The target was a tautomerase enzyme from Mycobacteriaceae.

Target sequence: MPMLDVYIPEHALPAEAETRLLRQLAEILIEHEGADPSDPVARSLAKVWLHRPAAMLHAGETPTAPHYKVIASVPQGQLDEARTASVVADITNAILAAEDGRYDQDALRIWVIGNEIPDGNWGAGGRVVRLADIAAAVLRDSDKGREYAEQRLAGQQATLVGSTGG

Starting binder sequence: NSEDEFFDTAADIAERYLEDVAENGGEETDPQDAALAHRVLRLIVRYRAKKENGDASPDDREHVLDYVKYFLRLLARARRAQ

In silico complex, binder last:
Amino acid sequence: MPMLDVYIPEHALPAEAETRLLRQLAEILIEHEGADPSDPVARSLAKVWLHRPAAMLHAGETPTAPHYKVIASVPQGQLDEARTASVVADITNAILAAEDGRYDQDALRIWVIGNEIPDGNWGAGGRVVRLADIAAAVLRDSDKGREYAEQRLAGQQATLVGSTGG
Amino acid sequence: NSEDEFFDTAADIAERYLEDVAENGGEETDPQDAALAHRVLRLIVRYRAKKENGDASPDDREHVLDYVKYFLRLLARARRAQ
């Protein structure tokens, strides 16, 4: 259940490329949370917010090429060292691909923050939503959802991809 | 057709890149570049499957092209830096 805040300066990207990028960023986070980005339940649990900064300074100066910020908020347990490294790499590559060579290919213009939200601190639809609830919805199984959440909150490997397809 | 040949060539380049990374033990390979090569391969496969099923949109095509072009530019710069 990722919520992304994506900061893209006005006119940095063509409109069509920007829309593709935003969709792709959601898919990247679903994938790295261990879910299937084509699963309609997993997709229904993702939000992307596009922000237009009024101003941005780097090293005290207004840059001549666009700088980007991405804050990926996920439930506690959905990131670890390996997943965070993959998310950072994939988001950076997605943005540079969307630039289509319009600017110097400088990855330092893109900063990515993984933001884990403490279990119990996420509200949706007027309710507190815990990792176990999210996993139960995606796995379509309350017992498997609880087990997934226990494993991830304990720092263990687990997946949100069901084995019912054959 | 020429699009299929283009994607065949791009996939071969990405596969060879990843083979080289594996043979060199992954030492000092930028994880971002390896991640890009893997995603290029996945996007080509995904796009071709959608196209075969009649489900591909113009947006799907531009998505895979963005990545392939970025990857090829990355490799061209690395070659010049040698």

All structures and outcomes here were predicted by computer, and none was tested experimentally.

## Trial 1

The binder received alanine in place of Leu36, glutamate in place of Tyr67 and leucine in place of Lys69. On the target, Leu36 had touched Asn93, Tyr67 had hydrogen-bonded to Gln24 and rested against Ala94 and Ala97, and Lys69 had formed a salt bridge with Asp100.

The variant came out far behind the starting design in the prediction, with no reliable placement. Losing nonpolar contact and a charge pair together may have been too costly.

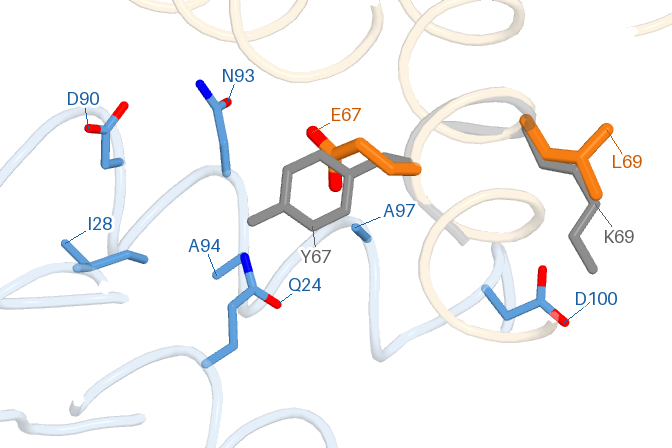
Glutamate 67 and leucine 69 overlaid on the earlier pose near target Gln24, Ala97 and Asp100, with old side chains gray, new ones orange and target residues blue. Only one of the repeated predictions is pictured each time, with dashes for its possible hydrogen bonds; the text goes by what most predictions agree on, which may be fewer bonds.

## Trial 2

Glutamate went in place of Asp66, in the binder's third helix. The aspartate had paired with target Arg20 and touched Ala97, close to the like-charged Asp100.

Predicted affinity was higher, and this design became the reference. Glu66 kept both contacts without sitting close to Asp100, so the longer side chain may have eased repulsion.

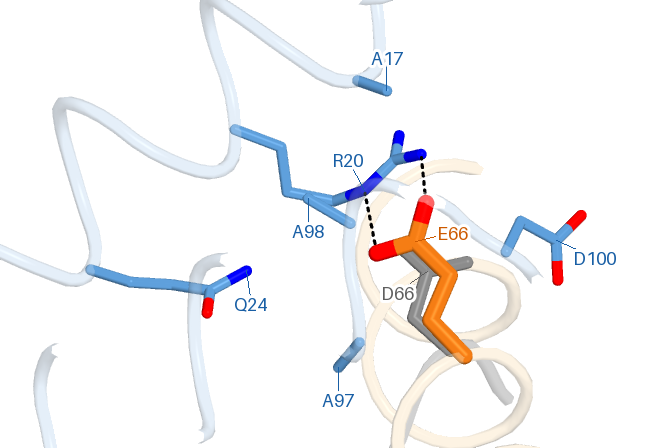
Glutamate in place of Asp66, with target Arg20, Ala97 and Asp100.

## Trial 3

This trial put leucine in place of Gln32, glutamine in place of Glu66 and leucine in place of Tyr70. Gln32 and Tyr70 had both hydrogen-bonded to target Asn93 and packed along its helix, while Glu66 had paired with Arg20.

The modelled interaction was about as strong as before. The leucines preserved the packing, and Leu32 kept a backbone hydrogen bond to Asn93. The lost side-chain hydrogen bonds and salt bridge were apparently dispensable or compensated.

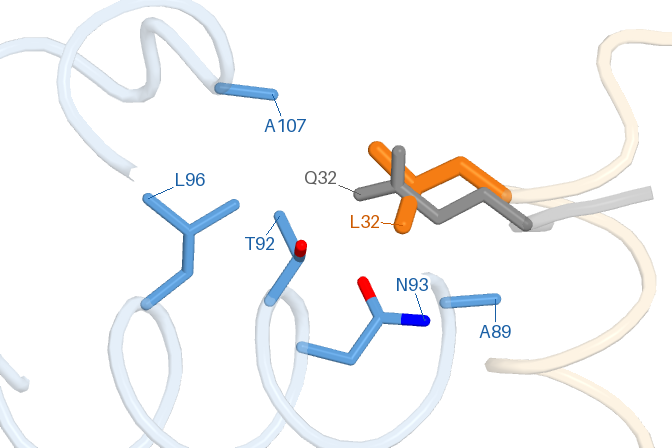
Leucine in place of Gln32, with target Ala89, Thr92 and Asn93.

## Trial 4

The third helix took valine in place of Glu66, arginine in place of Lys69 and isoleucine in place of Leu74. Glu66 had contacted target Arg20 and Ala97, Lys69 had paired with Asp100, and Leu74 had grazed Gln105.

The modelled interface improved, and all three changes entered the reference. Val66 lay against Ala97 and Asp100, Arg69 kept the salt bridge, and Ile74 stayed peripheral. Binder Arg73 also packed against Asp100. A closer fit there could explain the gain, though no change was isolated.

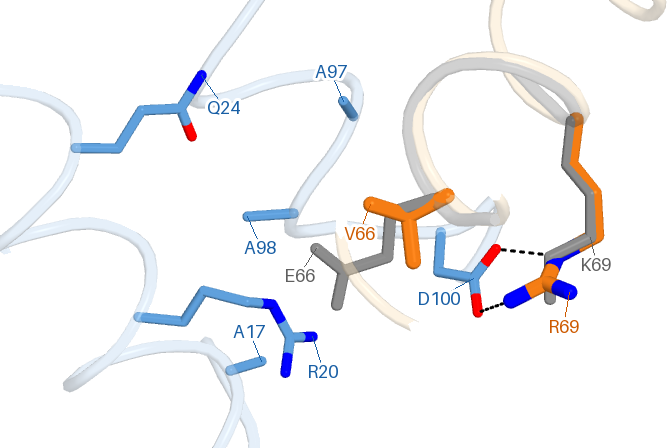
Valine 66 and arginine 69, with target Arg20, Ala97 and Asp100.

## Trial 5

Leucine in place of Gln32 was tried alone. The glutamine, in the binder's second helix, had touched target Thr92 and hydrogen-bonded to Asn93.

Predicted affinity was essentially unchanged, and the reference stood. Leu32 reached Ala89 and retained only the backbone hydrogen bond, suggesting an even trade of polar for nonpolar contact.

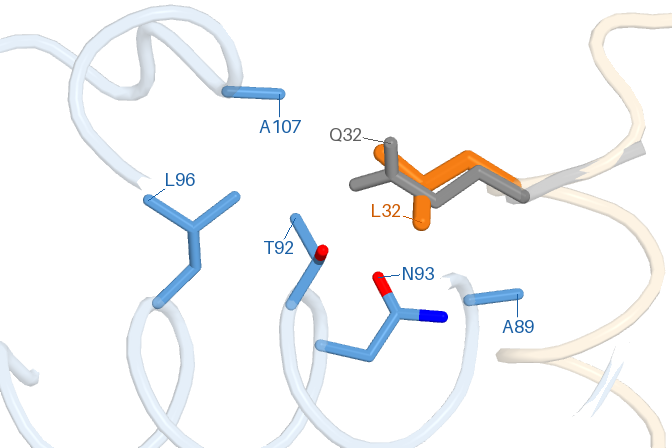
Leucine in place of Gln32, beside target Ala89, Thr92 and Asn93.

## Trial 6

The changes were histidine in place of Gln32, glycine in place of Ala35 and aspartate in place of Tyr70. Gln32 and Tyr70 had hydrogen-bonded to target Asn93, which Ala35 brushed, and Tyr70 had also covered Leu96 and Ala97.

Together they were expected to hurt badly, and no dependable pose emerged. Glycine may have destabilized the helix, and aspartate probably suited the nonpolar patch poorly.

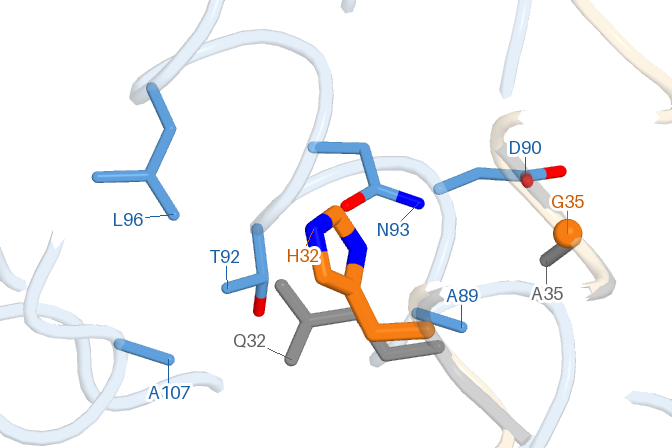
Histidine 32 and glycine 35 overlaid on the earlier pose, near target Ala89, Asp90 and Asn93.

## Trial 7

The binder took leucine in place of Gln32, threonine in place of His63 and leucine in place of Tyr70. Gln32 and Tyr70 had hydrogen-bonded to target Asn93, while His63 had touched Arg20 and hydrogen-bonded to Gln24.

This combination came out ahead in the prediction and became the reference. Leu32 lay against Ala89, Thr92 and Asn93, Thr63 against Gln24, and Leu70 against Leu96, Ala97 and Gln105. Binder Arg46 and Asp59 gained salt bridges to target Glu31 and Arg23, while binder Arg39 lost its pairing with Asp90. The smaller residues at 63 and 70 may have let the helices settle better together with Leu32, which had been neutral alone.

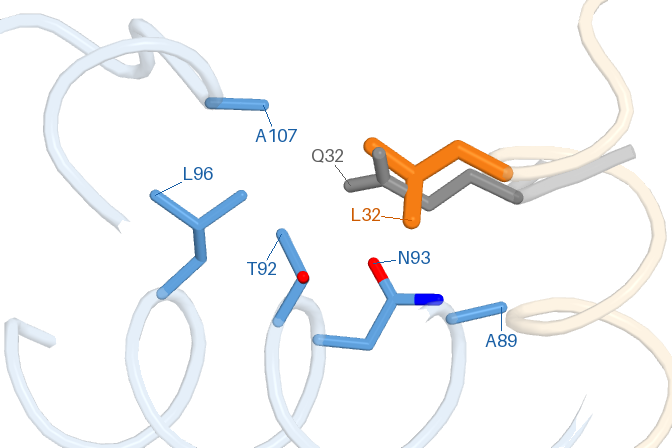
Leucine in place of Gln32, near target Ala89, Thr92 and Asn93.

## Trial 8

Arginine went in place of Glu19, glutamine in place of Glu62 and glutamate in place of Val66. Glu19 had made no lasting target contact, Glu62 had touched target Arg20 near Asp100, and Val66 had rested on Ala97 and Asp100.

The prediction came out level with the reference. Gln62 removed a negative charge near Asp100, but Glu66 introduced another while pairing with Arg20, so the effects may have cancelled.

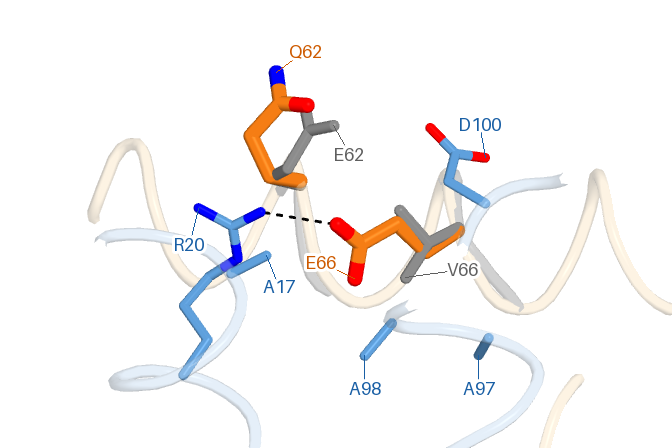
Glutamate 66 and glutamine 62, with target Arg20, Ala97 and Asp100.

## Trial 9

This trial combined histidine in place of Arg39, lysine in place of Arg42 and tyrosine in place of Asp59. Arg39 had paired with target Glu31, which Arg42 only grazed, and Asp59 had paired with Arg20 and Arg23.

Predicted affinity was much lower, and the binder's position became uncertain. Removing complementary charges from both contacting helices was a plausible cause.

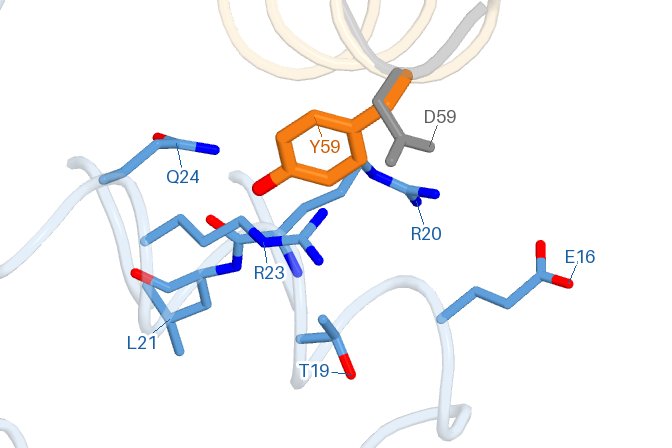
Tyrosine in place of Asp59, overlaid on the earlier pose near target Arg20 and Arg23.

## Trial 10

The binder received arginine in place of Ala35, alanine in place of Tyr67 and glycine in place of Leu70. Ala35 had lightly touched target Ala89, Asp90 and Asn93. Tyr67 had contacted Gln24, Ala94 and Ala97, and Leu70 had covered Leu96, Ala97 and Gln105.

The modelled interface deteriorated sharply, leaving no trustworthy pose. Trimming both large side chains probably hollowed out the contact surface, and arginine may have been crowded.

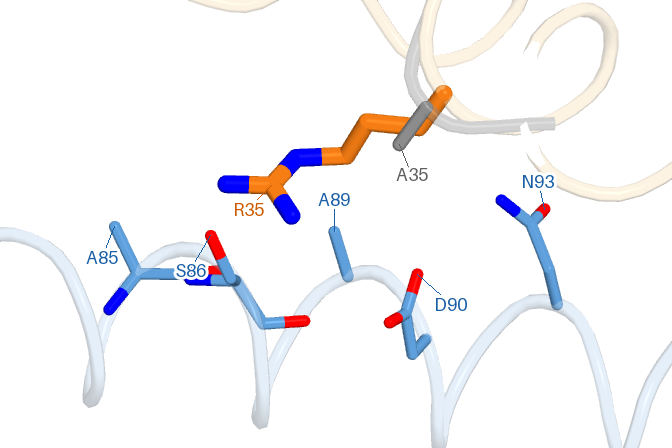
Arginine in place of Ala35, overlaid on the earlier pose near target Ala89, Asp90 and Asn93.

## Trial 11

Phenylalanine went in place of both Leu32 and Leu36, and lysine in place of Arg77. Both leucines had touched target Asn93, Leu32 had also reached Ala89 and Thr92, and Arg77 had skimmed Gln105.

The modelled interaction got much weaker. Phe32 lost Thr92 and the backbone hydrogen bond, Phe36 still touched Asn93, and Lys77 remained marginal. Binder Arg46 and Thr63 lost their contacts too, suggesting that the bulky rings displaced the binder.

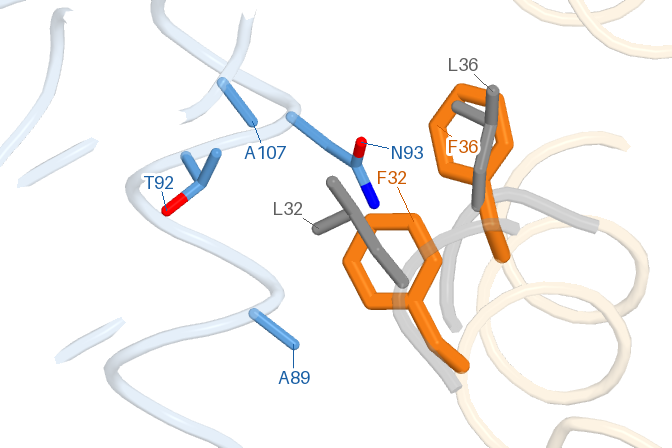
Phenylalanines 32 and 36, with target Ala89, Thr92 and Asn93.

## Trial 12

The changes were arginine in place of Glu15, glutamine in place of Glu62 and glutamate in place of Val66. Glu15 had no stable target contact, Glu62 had touched target Arg20, and Val66 had touched Ala97 and Asp100.

Predicted affinity held steady. Arg15 found no lasting partner, and Glu66 again paired with Arg20 while lying near Asp100, probably repeating the trade in trial 8.

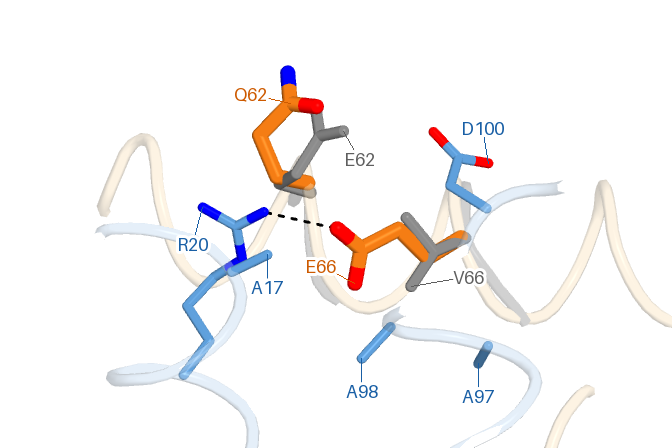
Glutamate 66 and glutamine 62, beside target Arg20, Ala97 and Asp100.

## Trial 13

The binder took proline in place of Gly25, valine in place of Thr29 and glutamate in place of Val66. The first two sat in a loop without persistent target contacts, while Val66 had packed against target Ala97 and Asp100.

These changes were expected neither to help nor to hurt. The loop residues remained uninvolved, and Glu66 exchanged contact with Asp100 for a salt bridge to Arg20, apparently of similar value.

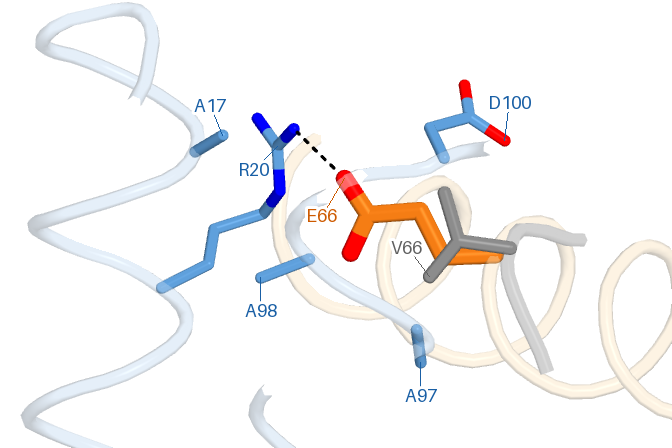
Glutamate in place of Val66, with target Arg20, Ala97 and Asp100.

## Trial 14

Valine went in place of Leu32, phenylalanine in place of Tyr67 and serine in place of Arg73. Leu32 had packed around target Asn93, Tyr67 had hydrogen-bonded to Gln24, and Arg73 had paired with Asp100 and touched Gln105.

The variant fell far behind in the prediction and could not be placed with confidence. The missing tyrosine hydroxyl, the lost charge or valine's shorter reach could each have contributed.

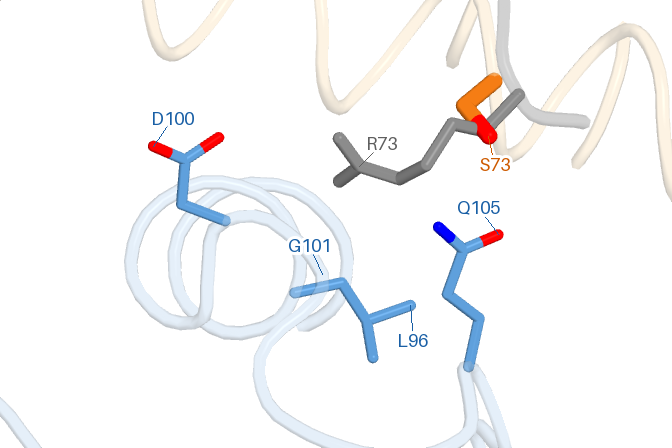
Serine in place of Arg73, overlaid on the earlier pose near target Asp100 and Gln105.

## Trial 15

The third helix received aspartate in place of Glu62, tyrosine in place of Leu70 and lysine in place of Arg73. Glu62 had touched target Arg20, Leu70 had covered Leu96, Ala97 and Gln105, and Arg73 had paired with Asp100.

Predicted affinity was lower. Asp62 and Tyr70 kept their predecessors' packing, but Lys73 made no salt bridge, and binder Tyr67 lost Gln24 and Ala97. New contacts from binder Arg39 and Arg42 apparently could not offset a looser third helix.

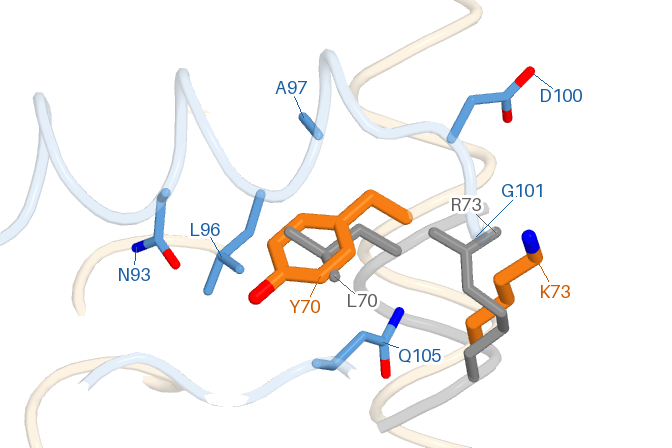
Tyrosine 70 and lysine 73, with target Leu96, Ala97, Asp100 and Gln105.

## Trial 16

Lysine went in place of Leu65, a third-helix binder residue with no sustained target contact.

The modelled interaction stayed much the same, probably because Lys65 did not engage the target either.

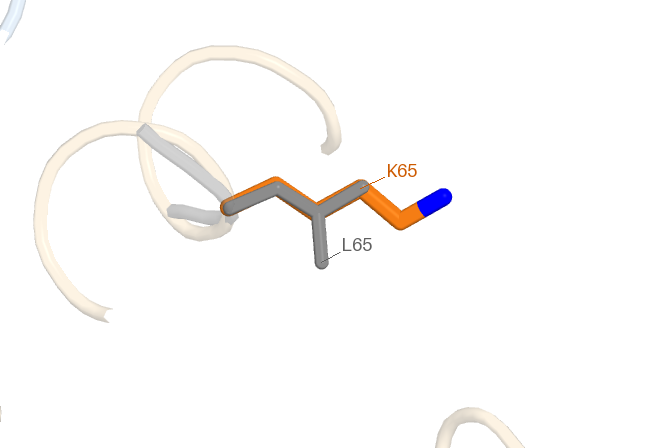
Lysine in place of Leu65, with no target residue near enough to draw.

## The resulting design

The trial 7 design was the best overall, far ahead of the start in the prediction and with a confidently modelled interface. It carried Leu32, Thr63, Val66, Arg69, Leu70 and Ile74.

Final binder sequence: NSEDEFFDTAADIAERYLEDVAENGGEETDPLDAALAHRVLRLIVRYRAKKENGDASPDDRETVLVYVRLFLRILARARRAQ

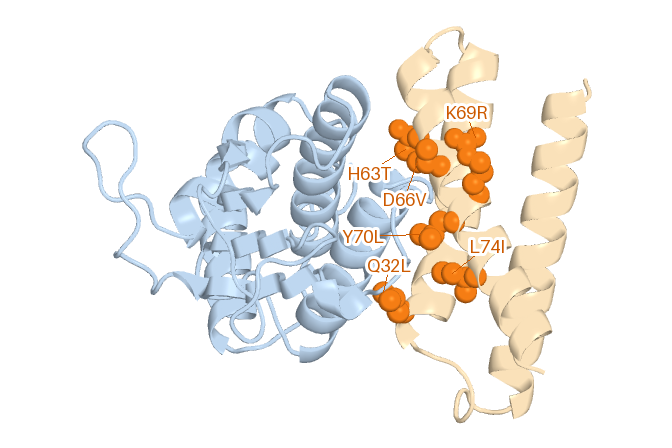
The final complex, with the target pale blue, the binder pale orange and side chains differing from the start as orange spheres.

## What the target wanted

The predictions favored mostly nonpolar side chains against the target helix spanning Ala89 to Ala97: leucine or glutamine at binder position 32, leucine at 36 and 70, and tyrosine at 67, whose hydroxyl could reach target Gln24. Threonine at 63 fitted beside Gln24, and position 66 accepted valine or glutamate.

Around this core, they favored complementary charges: binder Arg39 and Arg46 facing target Glu31, binder Asp59 facing Arg20 and Arg23, and binder Arg69 and Arg73 facing Asp100. Changes at noncontacting positions made little apparent difference.

The predictions disfavored paired aromatic rings at binder positions 32 and 36, glycine or aspartate at 70, and replacement of Ala35, Arg39, Asp59, Tyr67 or Arg73. Each of these warnings came from combined changes, so individual blame remained uncertain.